# Reading an Interface: A Nanobody on a MarR Family Regulator

The target is a MarR family transcriptional regulator from Aurantimonadaceae, and the chain shown may be only one domain of it. Proteins of this family are typically bacterial DNA-binding regulators.

Target sequence: MIRAATALGRITSRVHKREQGLTSPEFAVLLALGGESAKLTSSDIVELTAMDKTKVSRAVAALDQRGWVMRERATSDRRFEYLTLTEAGGVALGHLMPKIFEAETAVLKGLSEEERNGLEAGLTGLDRAISH

The site lies mostly on helices. Much of its surface is nonpolar, with Leu8, Ile11, Leu31, Met97, Phe101, Leu108, Leu119 and Leu123 among its residues. Polar and charged residues sit between them, including Glu104, Arg116, Glu120, Thr124 and Asp127.

The binder is a nanobody, a single antibody domain that usually meets its target through three loops, CDR1, CDR2 and CDR3.

Starting design: QVQLVESGGGLVQAGDSLRLSCAASGRTFSTYYMGWFRQAPGKERERVASIDTVGDITDYADSVKGRFTISRDNAKRTLYLQMNTLKPEDTAVYYCAAANFALWLYWGQGTQVTVSS

Residues are numbered sequentially along each chain, not by an antibody scheme. Both chains have a Phe101, so the text always says whose is meant.

All structures and binding effects here are computed, not measured, and whether any design really binds is unknown.

In the starting model, CDR3 supplies most of the contacts. The binder's Phe101 lies against the target's Leu8, Ile11, Glu104 and Leu108, while Leu103 meets Leu108, Leu119 and Glu120. CDR1 and CDR2 add smaller contacts around the target's Leu31, Met97, Pro98 and Phe101. Each trial below is compared with the working design, the best found up to that point.

## 1. Tyr33 to Leu, Thr53 to Trp, Leu105 to Ile

This trial makes one swap in each CDR loop. Together they are predicted to be advantageous, and all three enter the working design.

Tyr33 starts with a side-chain hydrogen bond to the backbone of the target's Met97 and a contact with the target's Phe101; Leu33 keeps only the second. Thr53 touches Met97, whereas Trp53 reaches both Met97 and Phe101. Ile105 gives up Glu120 but still packs against Leu123, and its backbone hydrogen bond to Thr124 remains. The larger, nonpolar surface of Trp53 may help, though the trial cannot separate the three swaps.

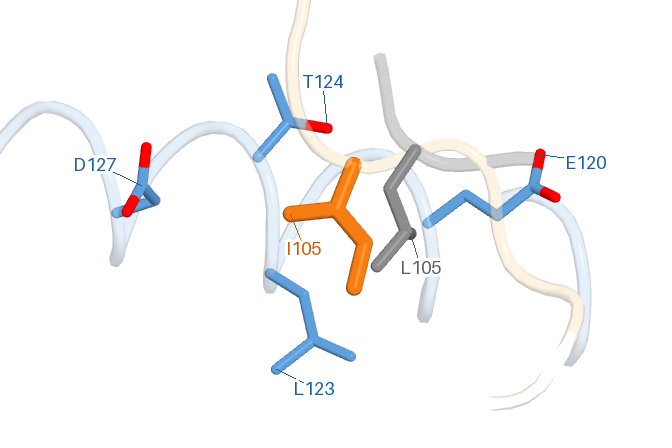
Close-up of Leu105 to Ile, with the old side chain in gray, the new one in orange, and the target's Glu120, Leu123, Thr124 and Asp127 in blue. Throughout, dashed lines are the polar contacts of just the one model drawn; the text goes by what most predictions agree on, which may be fewer bonds.

## 2. Ser30 to Gly, Leu103 to Lys, Tyr106 to Phe

One swap falls in CDR1 and two in CDR3. The set is predicted to be strongly deleterious, so the working design stays as it is.

Before the swaps, Ser30 has no steady contact with the target, Leu103 packs against Leu108, Leu119 and Glu120, and Tyr106 rests on Asp127. The model cannot place the new variant reliably, so there are no new contacts to compare. A plausible contributor is the charge that Lys brings to a spot lined by two leucines, but the swaps are not tested apart.

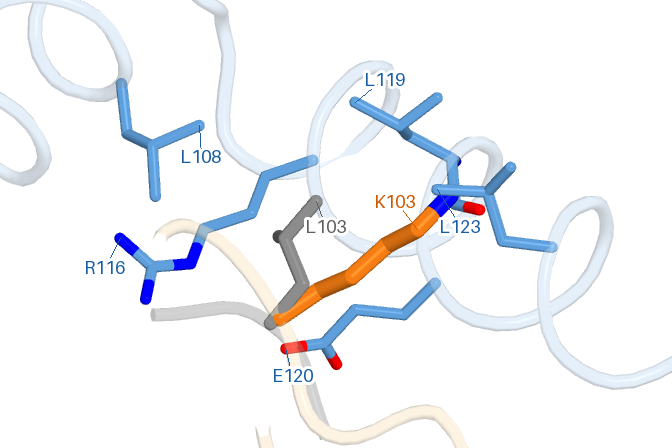
Close-up of Leu103 to Lys, with the variant laid onto the earlier design's pose, near the target's Leu108, Arg116, Leu119, Glu120 and Leu123.

## 3. Leu103 to Tyr

Here position 103 changes alone. The swap brings a large predicted loss and is not kept.

Leu103 sits against the target's Leu108, Leu119 and Glu120. With Tyr there, the model no longer offers a dependable arrangement of the two chains. Tyr is bulkier than Leu, and the likely inference is that this spot has little room for the extra size.

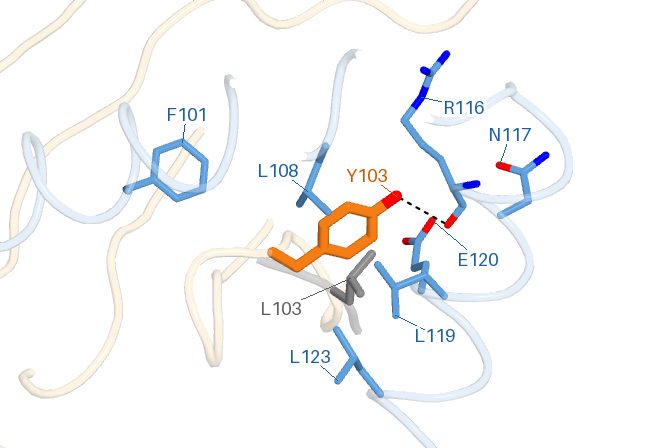
Close-up of Leu103 to Tyr, with the target's Phe101, Leu108, Arg116, Asn117, Leu119, Glu120 and Leu123.

## 4. Ser30 to Gly, Tyr32 to Leu, Ala102 to Met

Two CDR1 swaps join one in CDR3. The combination is predicted to be neutral, and the working design is left unchanged.

Gly30 makes only a marginal contact with the target's Gly35, and position 32 has no steady contact either before or after. Met102 does more: it keeps Ala102's contact with the target's Phe101 and its backbone hydrogen bond to Arg116, and it adds Glu104. Meanwhile the binder's Arg27 loses its contact with Leu48. The gain and the loss may offset each other.

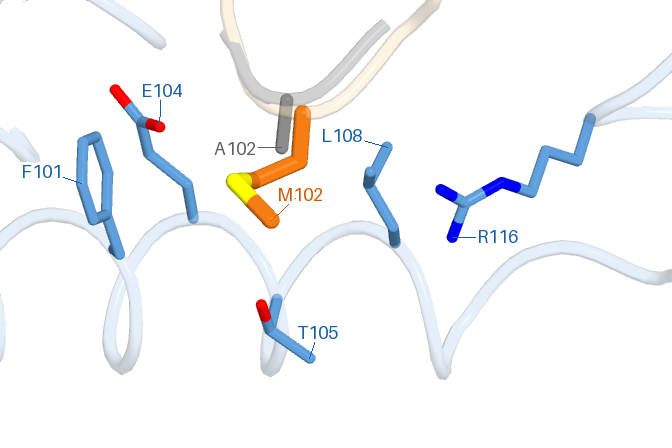
Close-up of Ala102 to Met, with the target's Phe101, Glu104, Thr105, Leu108 and Arg116.

## 5. Arg27 to Tyr, Thr28 to Ile, Trp104 to Ile

Two neighbors in CDR1 change along with one CDR3 residue. This is a large predicted loss, and none of the swaps is carried forward.

In the working design, Arg27 packs against the target's Leu48 and Thr28 makes slight contact with the same residue. Trp104 offers a backbone hydrogen bond to Glu120. The variant has no trustworthy modelled pose, so the contacts cannot show which swap matters most.

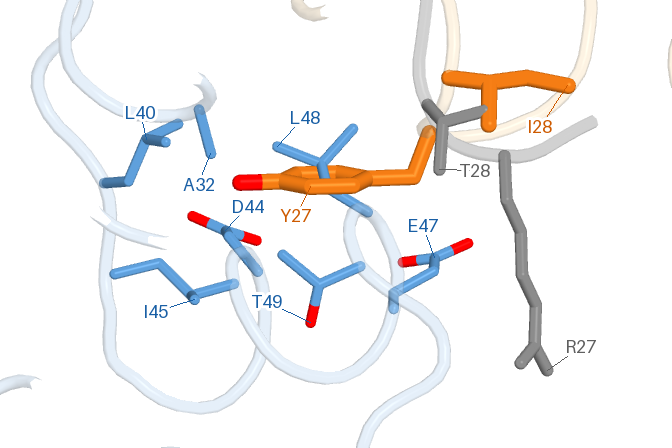
Close-up of Arg27 to Tyr and Thr28 to Ile, with the variant laid onto the earlier design's pose, near the target's Ala32, Leu40, Asp44, Ile45, Glu47, Leu48 and Thr49.

## 6. Thr28 to Ile, Leu33 to Phe, Phe101 to Tyr

Two CDR1 swaps are paired with one at the center of CDR3. Together they are predicted to be damaging, and the working design stands.

Ile28 loses the faint contact that Thr28 had with Leu48. Phe33 still meets the target's Phe101, just as Leu33 does. The clearest change is at the binder's position 101: Phe touches Leu8, Glu104 and Val107, while Tyr keeps only Glu104. The loss of nonpolar contact there may contribute, though two other swaps came with it.

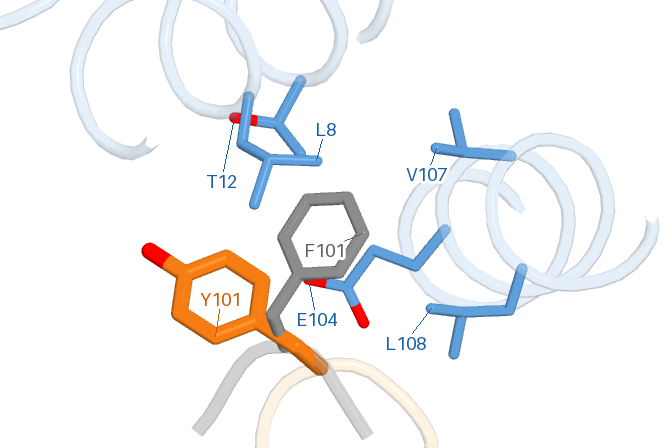
Close-up of Phe101 to Tyr, with the target's Leu8, Thr12, Glu104, Val107 and Leu108.

## 7. Thr31 to Ile, Val54 to Ile, Ala102 to Met

Each CDR loop receives one swap. The set is predicted to be beneficial, and all three changes join the working design.

Ile31 loses Thr31's contact with the target's Leu31. Ile54, however, reaches Gly34 and Leu93, where Val54 had no steady contact. Met102 adds Glu104 to the contact with the target's Phe101, although the backbone hydrogen bond to Arg116 is no longer seen. Nearby, Trp53 trades Met97 for Gly34, the binder's Phe101 regains Ile11, and Arg27 loses Leu48. The added side-chain contact at 54 and 102 may help, but credit belongs to the group.

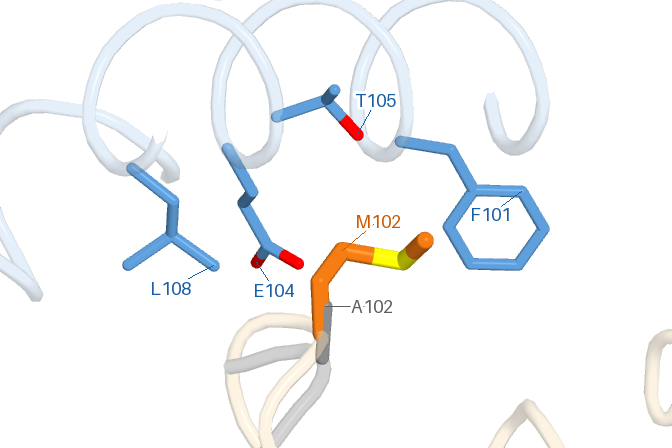
Close-up of Ala102 to Met, with the target's Phe101, Glu104, Thr105 and Leu108.

## 8. Phe101 to Ser

This trial changes only the binder's position 101. The swap is predicted to be severely damaging, so Phe101 remains.

Phe101 now packs against the target's Leu8, Ile11, Glu104, Val107 and Leu108. Once Ser replaces it, the model has no settled pose to show. Ser is small and polar, so it probably cannot fill the mostly nonpolar space that Phe occupies.

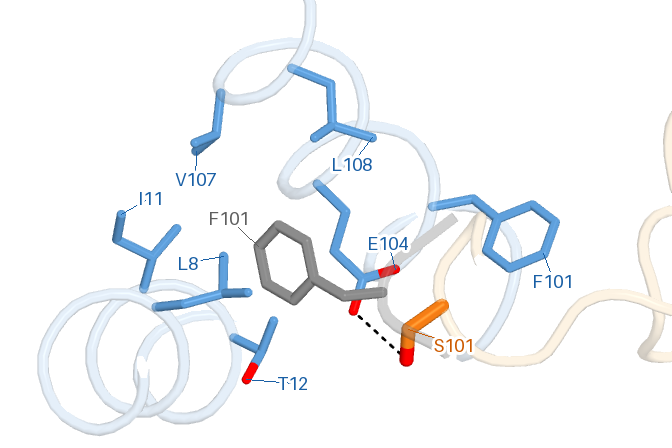
Close-up of Phe101 to Ser, with the target's Leu8, Ile11, Thr12, Phe101, Glu104, Val107 and Leu108.

## 9. Trp53 to Ile, Phe101 to Ile, Met102 to Gly

One CDR2 swap and two in CDR3 are made at once. A large predicted loss follows, and the working design does not change.

All three residues have contacts to lose. Trp53 packs on the target's Gly34 and makes a side-chain hydrogen bond to its backbone, the binder's Phe101 covers its five-residue patch, and Met102 meets the target's Phe101 and Glu104. The variant's pose is too uncertain to read. All three replacements are smaller, so lost contact surface is a reasonable inference, but the shares cannot be divided.

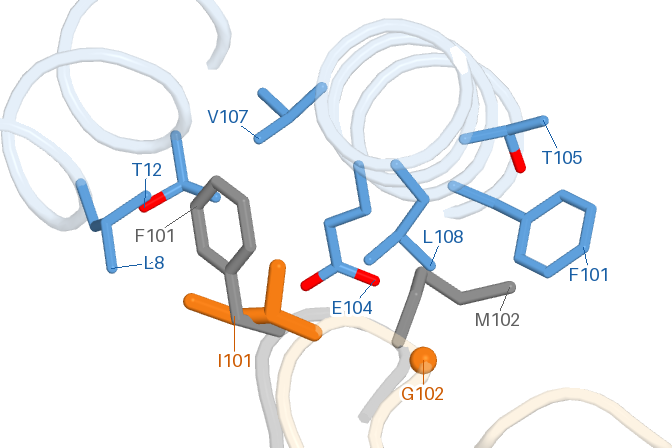
Close-up of Phe101 to Ile and Met102 to Gly, with the target's Leu8, Thr12, Phe101, Glu104, Thr105, Val107 and Leu108.

## 10. Leu103 to Phe

Position 103 changes alone again, this time to a nonpolar aromatic residue. The swap is predicted to be highly deleterious, and Leu103 is retained.

Leu103 still packs against Leu108, Leu119 and Glu120 of the target, and the Phe variant yields no reliable pose. Since Phe is nonpolar, polarity cannot be the whole problem. Its greater bulk is the likelier one.

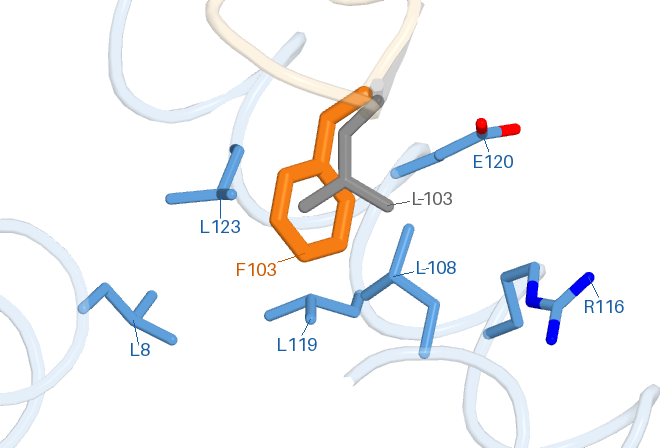
Close-up of Leu103 to Phe, with the variant laid onto the earlier design's pose, near the target's Leu8, Leu108, Arg116, Leu119, Glu120 and Leu123.

## 11. Trp53 to Ile, Phe101 to Met, Ile105 to Ala

The swaps cover one position in CDR2 and two in CDR3. They are jointly predicted to be very damaging, and the working design is kept.

Trp53 and the binder's Phe101 hold the contacts described in trial 9, while Ile105 packs against the target's Leu123 and makes a backbone hydrogen bond to Thr124. No firm pose emerges for the variant. Met is nonpolar but not aromatic, and Ala is much smaller than Ile; either change could weaken the fit, as could the loss of Trp53.

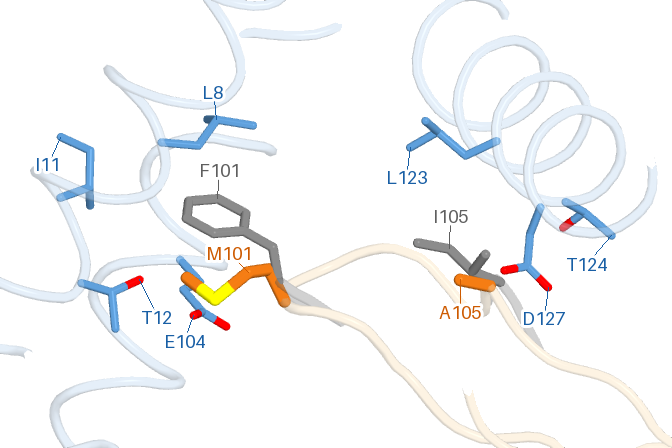
Close-up of Phe101 to Met and Ile105 to Ala, with the variant laid onto the earlier design's pose, near the target's Leu8, Ile11, Thr12, Glu104, Leu123, Thr124 and Asp127.

## 12. Tyr32 to Leu

A single CDR1 residue changes. The swap is a predicted gain, and Leu32 enters the working design.

Tyr32 packs against the target's Leu31, Met97, Ile100 and Phe101 and makes a hydrogen bond to Glu104. Leu32 keeps Leu31, Met97 and Phe101 but gives up Ile100 and the hydrogen bond. Contact losses alone would not suggest a gain. Perhaps a nonpolar side chain simply suits these nonpolar neighbors better.

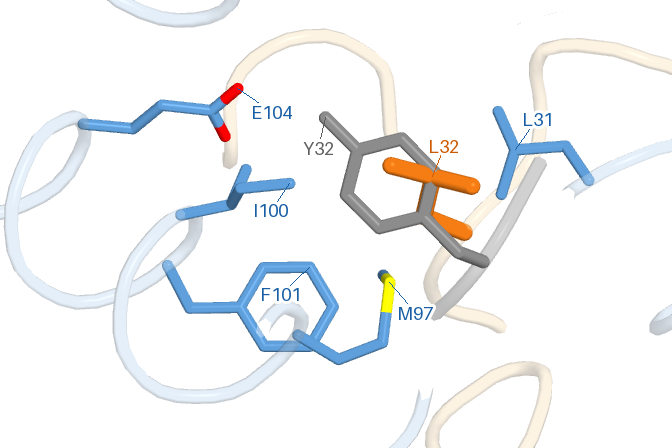
Close-up of Tyr32 to Leu, with the target's Leu31, Met97, Ile100, Phe101 and Glu104.

## 13. Asp56 to Ser

This trial alters one CDR2 position. The swap is predicted to be advantageous, and Ser56 is carried forward.

Asp56 has no steady contact with the target, and Ser56 gains only a light one with Met97. Nearby, Trp53 picks up the target's Leu31 and drops Gly35. These shifts are too small to explain the result, though removing a negative charge close to nonpolar Met97 may help.

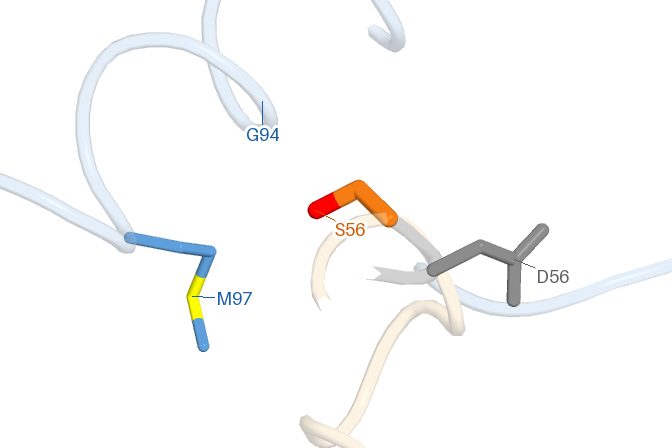
Close-up of Asp56 to Ser, with the target's Gly94 and Met97.

## 14. Phe29 to Tyr, Phe101 to Tyr, Ile105 to Val

One CDR1 swap accompanies two in CDR3. The trio is predicted to be deleterious, and the working design is unchanged.

Phe29 packs against Ala28, Leu31, Ala32, Leu48 and Thr49 of the target; Tyr29 keeps only the last two. At the binder's position 101, Tyr gains a side-chain hydrogen bond to the backbone of Leu8 but loses Ile11 and Leu108. Val105 holds on to Leu123 and the backbone hydrogen bond to Thr124, and also packs on Thr124. The reduced nonpolar contact at 29 and 101 may outweigh the new hydrogen bond.

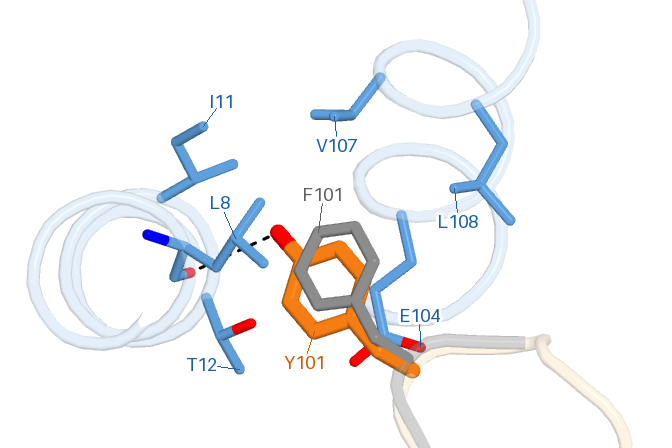
Close-up of Phe101 to Tyr, with the target's Leu8, Ile11, Thr12, Glu104, Val107 and Leu108.

## 15. Leu33 to Asp

Only position 33 in CDR1 changes. The swap is predicted to be profoundly damaging, and Leu33 stays.

Leu33 packs against the target's Phe101, while Asp33 has no steady contact. Phe29 also loses Ala28, Leu31 and Ala32. New contacts from Arg27, Ile31 and Trp53 do not make up for this in the prediction. A negative charge is a poor match for an aromatic, nonpolar neighbor, which probably contributes.

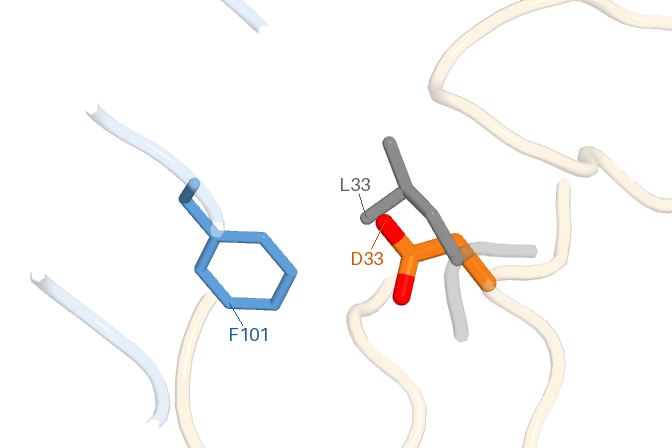
Close-up of Leu33 to Asp, with the target's Phe101.

## The final design

The best design is the working design after trial 13. It carries Ile31, Leu32, Leu33, Trp53, Ile54, Ser56, Met102 and Ile105, and it shows a large predicted gain over the start. Confidence in its modelled interface is moderate.

Final design: QVQLVESGGGLVQAGDSLRLSCAASGRTFSILLMGWFRQAPGKERERVASIDWIGSITDYADSVKGRFTISRDNAKRTLYLQMNTLKPEDTAVYYCAAANFMLWIYWGQGTQVTVSS

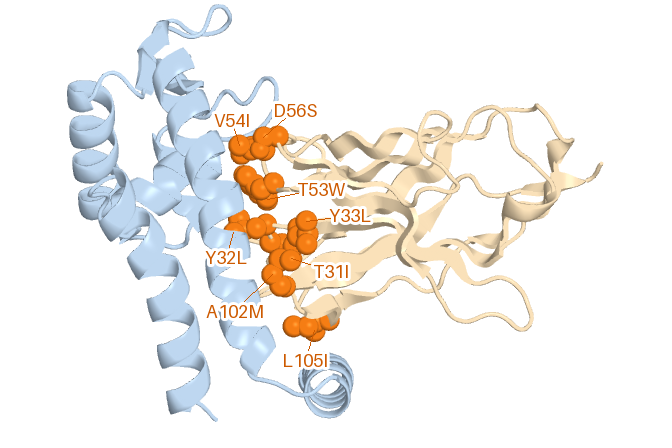
The whole final complex, with the target in pale blue, the binder in pale orange, and the side chains that differ from the start as orange spheres.

## What this target wants from a binder

The predictions favor a nonpolar core in CDR3. At the binder's position 101 they favor Phe: Ser alone brings a large predicted loss, and Tyr, Ile and Met appear only in losing groups. At 103 they favor Leu, since Tyr and Phe each fail alone and Lys fails within a group. Both nonpolar character and modest size seem to matter there.

Around this core, the predictions favor Leu at 32 and 33. Leu32 is a predicted gain alone, though neutral in an earlier group, and Asp at 33 is strongly disfavored. Trp53, Ile54, Met102 and Ile105 all arrived in winning groups, so their separate value is unproven. Phe29 makes broad nonpolar contacts and is best left alone, although its Tyr swap was tested only in company. Ser56 is favored over Asp for reasons that remain unclear.

What to avoid, on these predictions, is charge facing the target's Phe101, extra bulk at 103, and small or polar replacements for the binder's Phe101. A new hydrogen bond does not reliably repay lost nonpolar contact.